The starting design is an 87-residue helical minibinder that lays its second and third helices against a gamma-glutamylaminecyclotransferase from Acanthomorphata.

Target sequence: MCSSRTRLVADWWTGSGLQTGLCTRVLKQPPAEHHLRHTPGEAELLLGHFQVRMCFPFLRMARVFVYGTLKKGQPNNYRMFDSANGTAEFLASARTTQKYPLIITTEYNIPFLLNLPGQGHLVQGEIYKVDDLMLKYLDALESVPTMYQRVLVKLEVVEWSGEAEGGERPAAGSITEAFVYNTTTYEPDWPSLPCYESYDSYGEHGLEYVTREARDRCHLPE

Starting binder: SEKERIRARIEEYKAMLREWIAEAEAEGHPDNAEILQFWREFLEILNALSEDDLTERVLEKIDEIMAMAVEVYEKMKRLEAFRRRFQ

A model of the two together, with the target as the first chain:
Amino acid sequence: MCSSRTRLVADWWTGSGLQTGLCTRVLKQPPAEHHLRHTPGEAELLLGHFQVRMCFPFLRMARVFVYGTLKKGQPNNYRMFDSANGTAEFLASARTTQKYPLIITTEYNIPFLLNLPGQGHLVQGEIYKVDDLMLKYLDALESVPTMYQRVLVKLEVVEWSGEAEGGERPAAGSITEAFVYNTTTYEPDWPSLPCYESYDSYGEHGLEYVTREARDRCHLPE
Amino acid sequence: SEKERIRARIEEYKAMLREWIAEAEAEGHPDNAEILQFWREFLEILNALSEDDLTERVLEKIDEIMAMAVEVYEKMKRLEAFRRRFQ
Repeated sequence: MCSSRTRLVADWWTGSGLQTGLCTRVLKQPPAEHHLRHTPGEAELLLGHFQVRMCFPFLRMARVFVYGTLKKGQPNNYRMFDSANGTAEFLASARTTQKYPLIITTEYNIPFLLNLPGQGHLVQGEIYKVDDLMLKYLDALESVPTMYQRVLVKLEVVEWSGEAEGGERPAAGSITEAFVYNTTTYEPDWPSLPCYESYDSYGEHGLEYVTREARDRCHLPE
Repeated sequence: SEKERIRARIEEYKAMLREWIAEAEAEGHPDNAEILQFWREFLEILNALSEDDLTERVLEKIDEIMAMAVEVYEKMKRLEAFRRRFQ
């Protein structure tokens, strides 16, 4: 346990509902800008209520469904457990409840999930619980909103492996929601490309993902 | 002297927050909106403290909140550097 800072913050503050009542009472006072005063001892209480209210956005967790290079065994998965990017916990294997085209294209063999519900396949992937920093990191990595869009999608749980929120693990077959990075703007011929049920950079298709590091080396002149 | 020590530490924190607020405002990225709200409101509370508020218990709470503010700053700088690499 080299760094407990992020874990402690997430565990303690997200589970501590008791402070919310005090914040609500104090913060509902409608002070005039120049007439707000507090008694001795009130500062400690105000700071405690502030801490609970303002730490919550930075303690919130989101669920992200990954279907491509971020999956276990794929080239970008290491980014999910690099603590400098934020925190992520693997929750489940899952698949989309609607069909979407999952294609591989560009000179870098990048997987795209096209926002064309009803076409392609039910797409297999993984659900992660991520903190706010990791979500912002993933948005930046995926060039949101220009290359990908982050939207909610319904998923069928295949196998839940993470800790449950609220005390019980979701059963296989249950429906949940998570954010996905899909693509609404794409070249007209992309929906005609081969589409996949499950992405594997090293699969038989031969379209191995070109890492961002490898792209940088390709900038060198001949 | 104890109040003087506490006051000095709070003034140092105010200076750090002012600098970070200016830095985040200059960058102007949409991800900074919640960060700026946190730092601005924290700074307002620190500015409103009276002499009677300068106790070790109050400073201890301020130190806890400042630890979160530092963490947020470090993560903001890392995102900024990451975005520059991928632009």

All the structures and outcomes here come from computer models, and none has been checked at the bench.

The binder's F38, F42, I45, I65, M68 and V72 cover a hydrophobic stripe on the target, made of L47, F50, M54, C55 and F58. Along its edges, binder E34 and E41 form salt bridges with target R60 and R53. The end of helix 3 reaches another patch around target Y137. Each mutant is built on and compared with the reference, meaning the best design so far.

The first mutant is K75Y, in helix 3, where the lysine rests against target L133. Binding is predicted to be neither helped nor hurt. The tyrosine packs on target F58 and hydrogen-bonds to D132, but the pose shifts and binder E34 loses its salt bridge to target R60. The gains and losses may simply cancel.

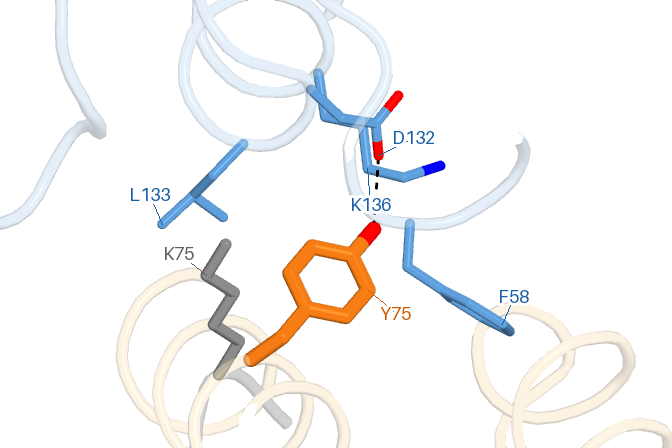
K75Y overlaid near target F58, D132, L133 and K136, with the old side chain gray, the new one orange and target residues blue. Only one of the repeated predictions is pictured each time, with dashes for its possible hydrogen bonds; a bond that most other predictions lack is treated as absent in the text.

E74L replaces a helix 3 glutamate that has no lasting contact with the target. In this variant, the modelled bond is about as strong as in the reference. The leucine makes no steady contact either, so despite a shift in pose, its extra hydrophobicity seems to go unused.

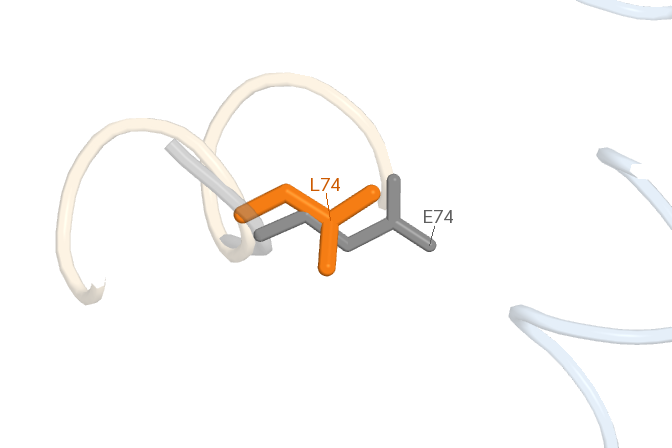
E74L in overlay, with no target residue near enough to show.

Let's talk about E71Q, which takes the charge off a helix 3 glutamate that packs and pairs with target R5. It leaves predicted binding about the same. The pose moves and the glutamine finds no regular partner, suggesting that this salt bridge is dispensable.

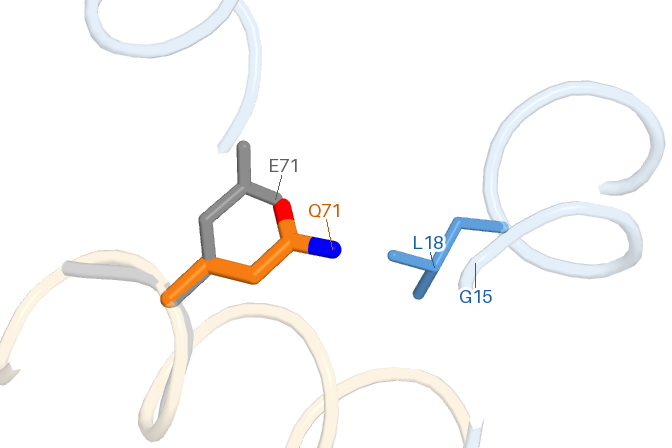
E71Q in overlay, beside target G15 and L18.

Next is E41M in helix 2, where the glutamate lies on target F50 and M54 and pairs with R53. The substitution neither helps nor hurts computed binding. Methionine keeps the packing and gives up the salt bridge, so the side chain's carbon stem may matter more here than its charge.

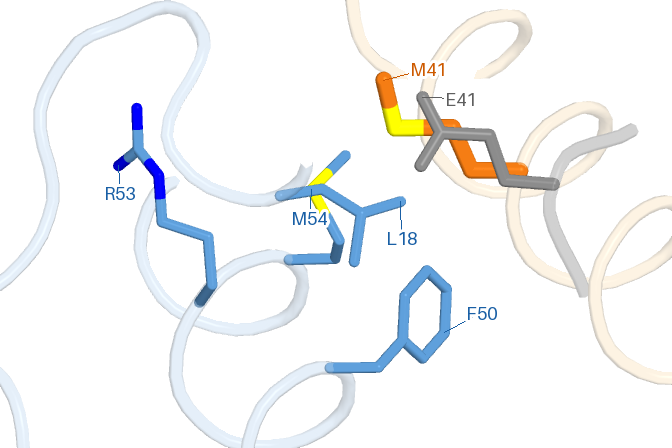
E41M with target L18, F50, R53 and M54.

R9K swaps one positive residue for another in helix 1, with the arginine making no steady target contact. This variant's predicted bond is stronger than the reference's. The lysine has no steady contact either, but the pose shifts, bringing binder R78 and F82 onto target L133 and F82 onto N85. Any benefit is presumably indirect, as nothing at position 9 explains it. R9K becomes the reference.

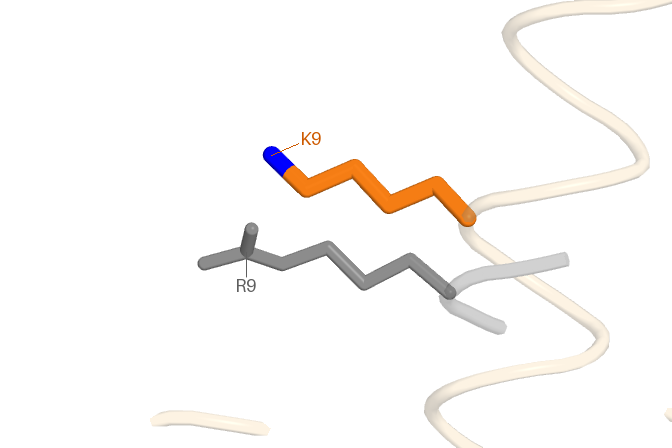
R9K, with no target residue close enough to draw.

Now take K61E+E64P, both in helix 3. The lysine packs on target L47, and both original residues hydrogen-bond to target Q51. The pair hurts predicted binding badly. In the shifted pose, E61 sits against target L47 and E44, P64 only grazes Q51, and both hydrogen bonds are gone. Putting one acid beside another is usually costly, and so is placing proline, which lacks a backbone NH, inside a helix. Either could be responsible.

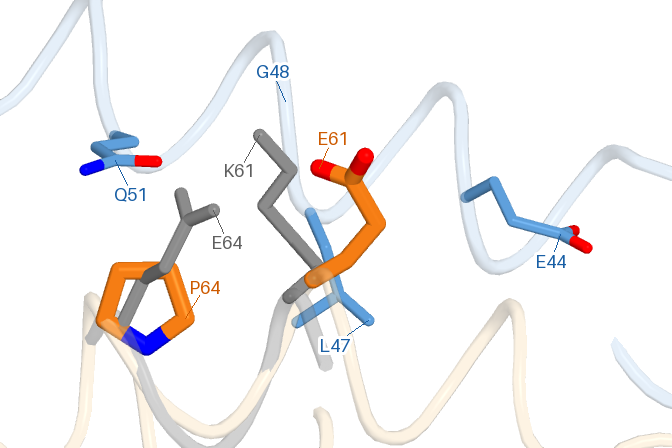
K61E+E64P in overlay, with target E44, L47, G48 and Q51.

E41M+F82W changes the glutamate that touches target F50 and R53, along with the late helix 3 phenylalanine that lies on target N85, L133 and Y137. Modelled binding suffers greatly. M41 packs on target F50 and M54 without the salt bridge, while W82 keeps only Y137. Since E41M was neutral on the earlier reference, the bulky tryptophan is the likelier cause, though it isn't tested alone.

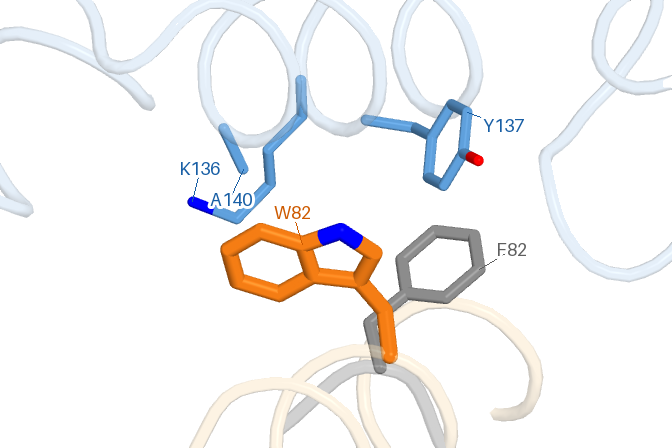
F82W in overlay, near target K136, Y137 and A140.

F82M changes that same phenylalanine, again starting from its contacts with target N85, L133 and Y137. Here the bond is predicted to be stronger than in the reference. Methionine holds on to L133 and Y137, while binder R78 gains a hydrogen bond to the backbone of target S83 and binder D31 a salt bridge to target K136. A slim, flexible side chain may let this end of the helix settle better than a ring does. The reference is now R9K+F82M.

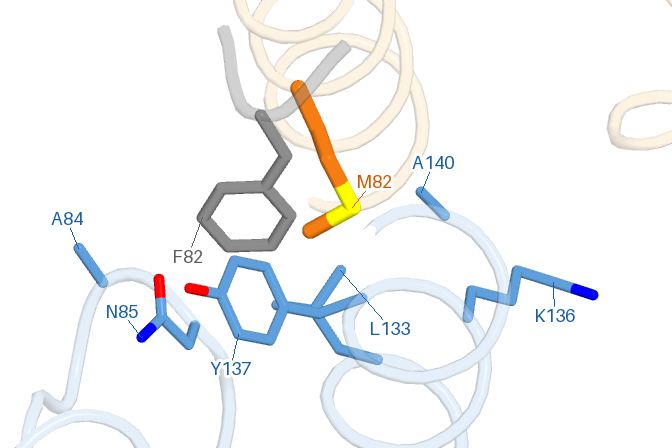
F82M among target A84, N85, L133, K136, Y137 and A140.

Consider F38Y, which adds a hydroxyl to the helix 2 ring sitting on target F50, M54 and F58. It sharply weakens predicted binding. The pose shifts, and the tyrosine keeps F50 and M54 but loses F58, as do binder E34 and I35. The hydroxyl makes no hydrogen bond to the target, so in this arrangement it may be an unsatisfied polar group on a greasy surface.

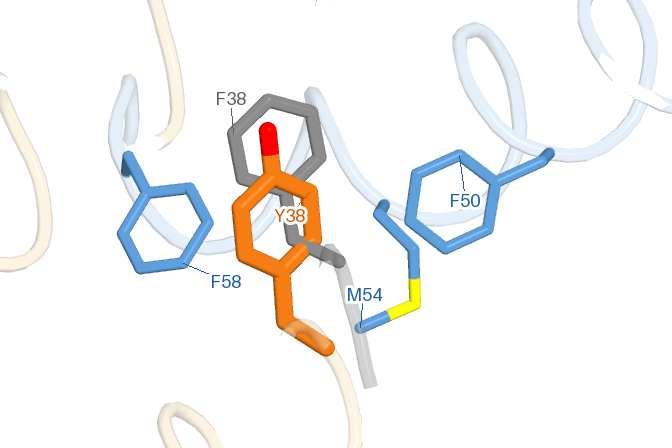
F38Y against target F50, M54 and F58.

A48I+F86H alters a helix 2 alanine touching target L36 and a helix 3 phenylalanine resting on target Y137, A140 and L141. Computed binding comes out far worse. I48 adds contact with target H38, while H86 leaves the hydrophobic patch to pack and hydrogen-bond with target R212. Losing that nonpolar cover is a plausible cause, but the larger residue at 48 could also contribute.

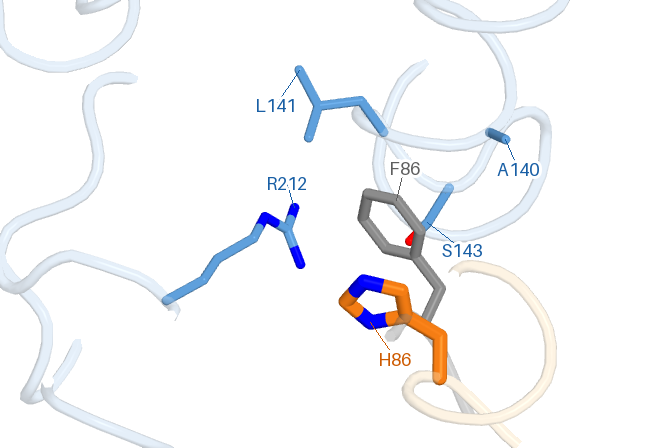
F86H in overlay, with target A140, L141, S143 and R212.

F38Y+V72L changes the ring on target F50, M54 and F58 together with a helix 3 valine that also touches F58. This variant's expected bond is stronger than the reference's. The pose shifts, and the longer leucine reaches both M54 and F58. Y38 now packs on target F50, R53, M54 and P57, and hydrogen-bonds to the backbone of R53.

F38Y alone did very poorly on the same reference, so V72L makes the difference. Leucine may cover the surface that tyrosine leaves, allowing a pose in which the tyrosine has a polar partner. Whether V72L would help without F38Y is unknown. Both join the reference.

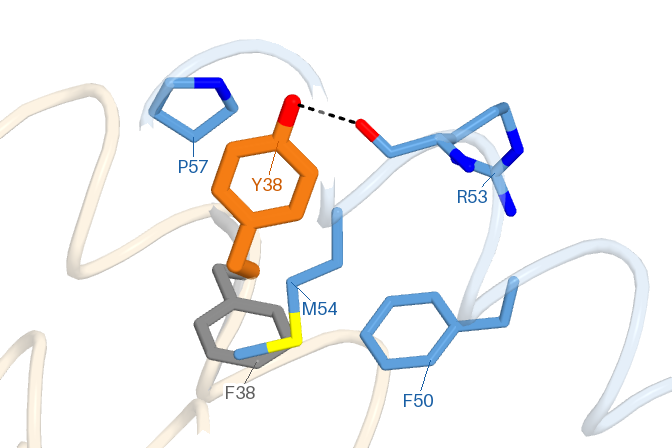
F38Y in overlay, with target F50, R53, M54 and P57.

Let's turn to I65V, which trims a carbon from the helix 3 residue packed on target L47, F50 and Q51. It hurts predicted binding. Valine no longer reaches L47, the pose moves, and binder Y38 loses its hydrogen bond to the target backbone. The full length of isoleucine seems needed to fill this central spot.

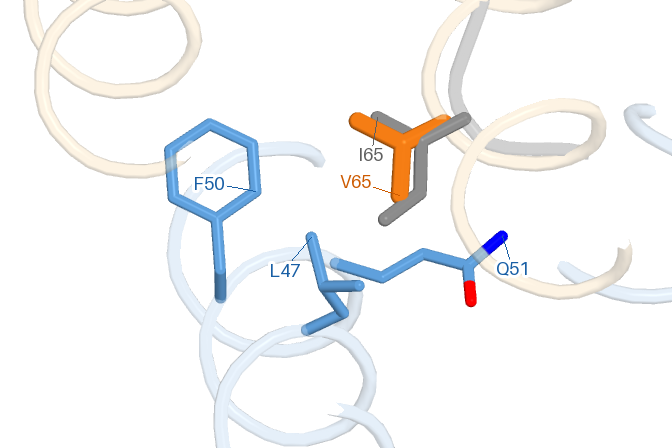
I65V in overlay, facing target L47, F50 and Q51.

W20F+K61Q changes a helix 1 tryptophan with no steady target contact and the lysine that touches target L47 and hydrogen-bonds to Q51. Modelled binding is neither helped nor hurt. F20 also stays off the target. Q61 keeps L47 and moves its hydrogen bond to the backbone of target E44, apparently an even trade.

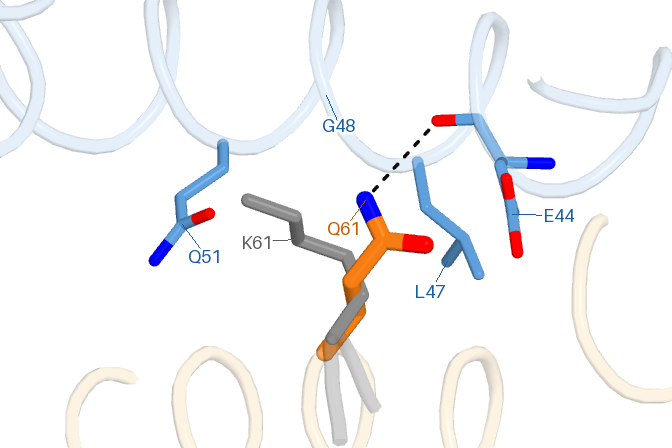
K61Q from the double mutant, with target E44, L47, G48 and Q51.

K61Q by itself replaces the same lysine on target L47 and Q51. The predicted bond is about as strong as in the reference. Glutamine again packs on target E44 and L47 and bonds to the E44 backbone. Position 61 therefore seems not to need a positive charge, and W20F appears to have made little difference.

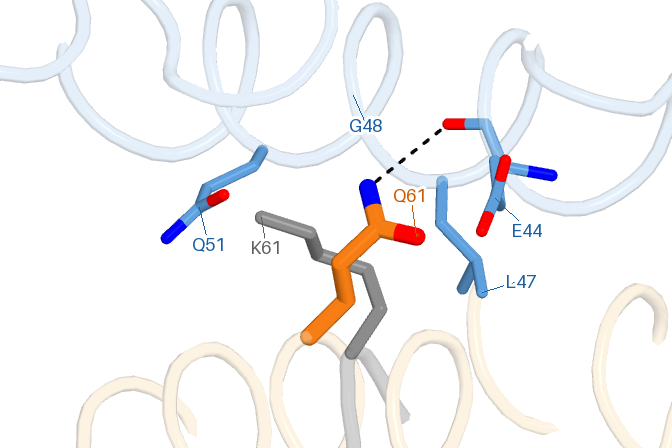
K61Q alone, with target E44, L47, G48 and Q51.

Then there is D53G+E64Y. The binder's loop aspartate touches target A43, and the glutamate packs on target L22 and hydrogen-bonds to Q51. The pair doesn't appreciably change computed binding. G53 only brushes target H38 and P40, and Y64 packs on Q51. Binder positions 61 and 64 both lose their hydrogen bonds to Q51, while binder D52 and T55 settle onto target P40, which may compensate.

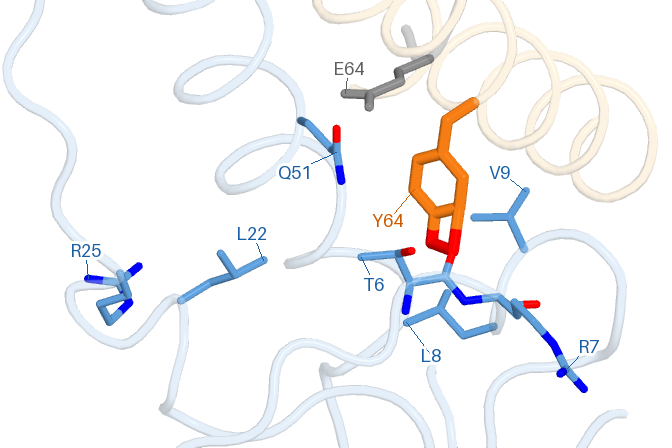
E64Y with target T6, R7, L8, V9, L22, R25 and Q51.

The best design overall is R9K+F38Y+V72L+F82M. It is predicted to bind far better than the start, and its modelled interface is a confident one.

Final binder: SEKERIRAKIEEYKAMLREWIAEAEAEGHPDNAEILQYWREFLEILNALSEDDLTERVLEKIDEIMAMAVELYEKMKRLEAMRRRFQ

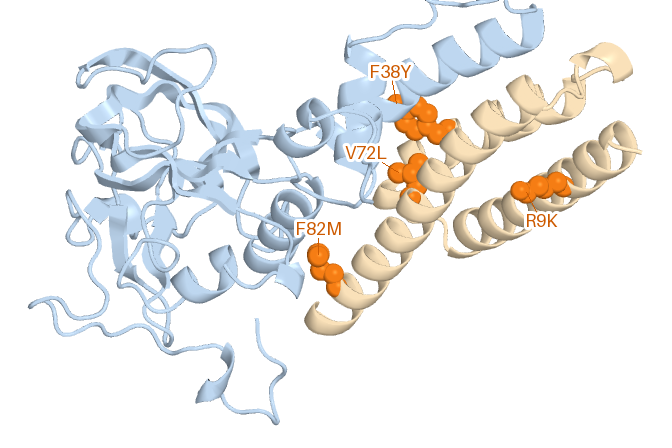
The whole final complex, with the target pale blue, the binder pale orange and the side chains that differ from the start as orange spheres.

For this target, the predictions favor close hydrophobic coverage of its L47, F50, M54 and F58 stripe, supplied by binder positions 38, 42, 45, 62, 65, 68 and 72. Keep isoleucine at 65 rather than shortening it. Tyrosine at 38 is favored with leucine at 72, where it reaches the target's backbone, and strongly disfavored with valine there. At the patch around target L133, Y137, A140 and L141, the models favor flexible methionine at binder position 82, with phenylalanine retained at 86. Lysine at 9 is preferred too, for unclear reasons.

The polar rim looks more forgiving, with binder positions 41, 53, 61, 64, 71, 74 and 75 each accepting a substitution at little predicted cost or gain. Be wary of K61E, E64P, F82W, A48I and F86H, bearing in mind that each appears only in a double mutant with much weaker predicted binding, so none can be blamed alone.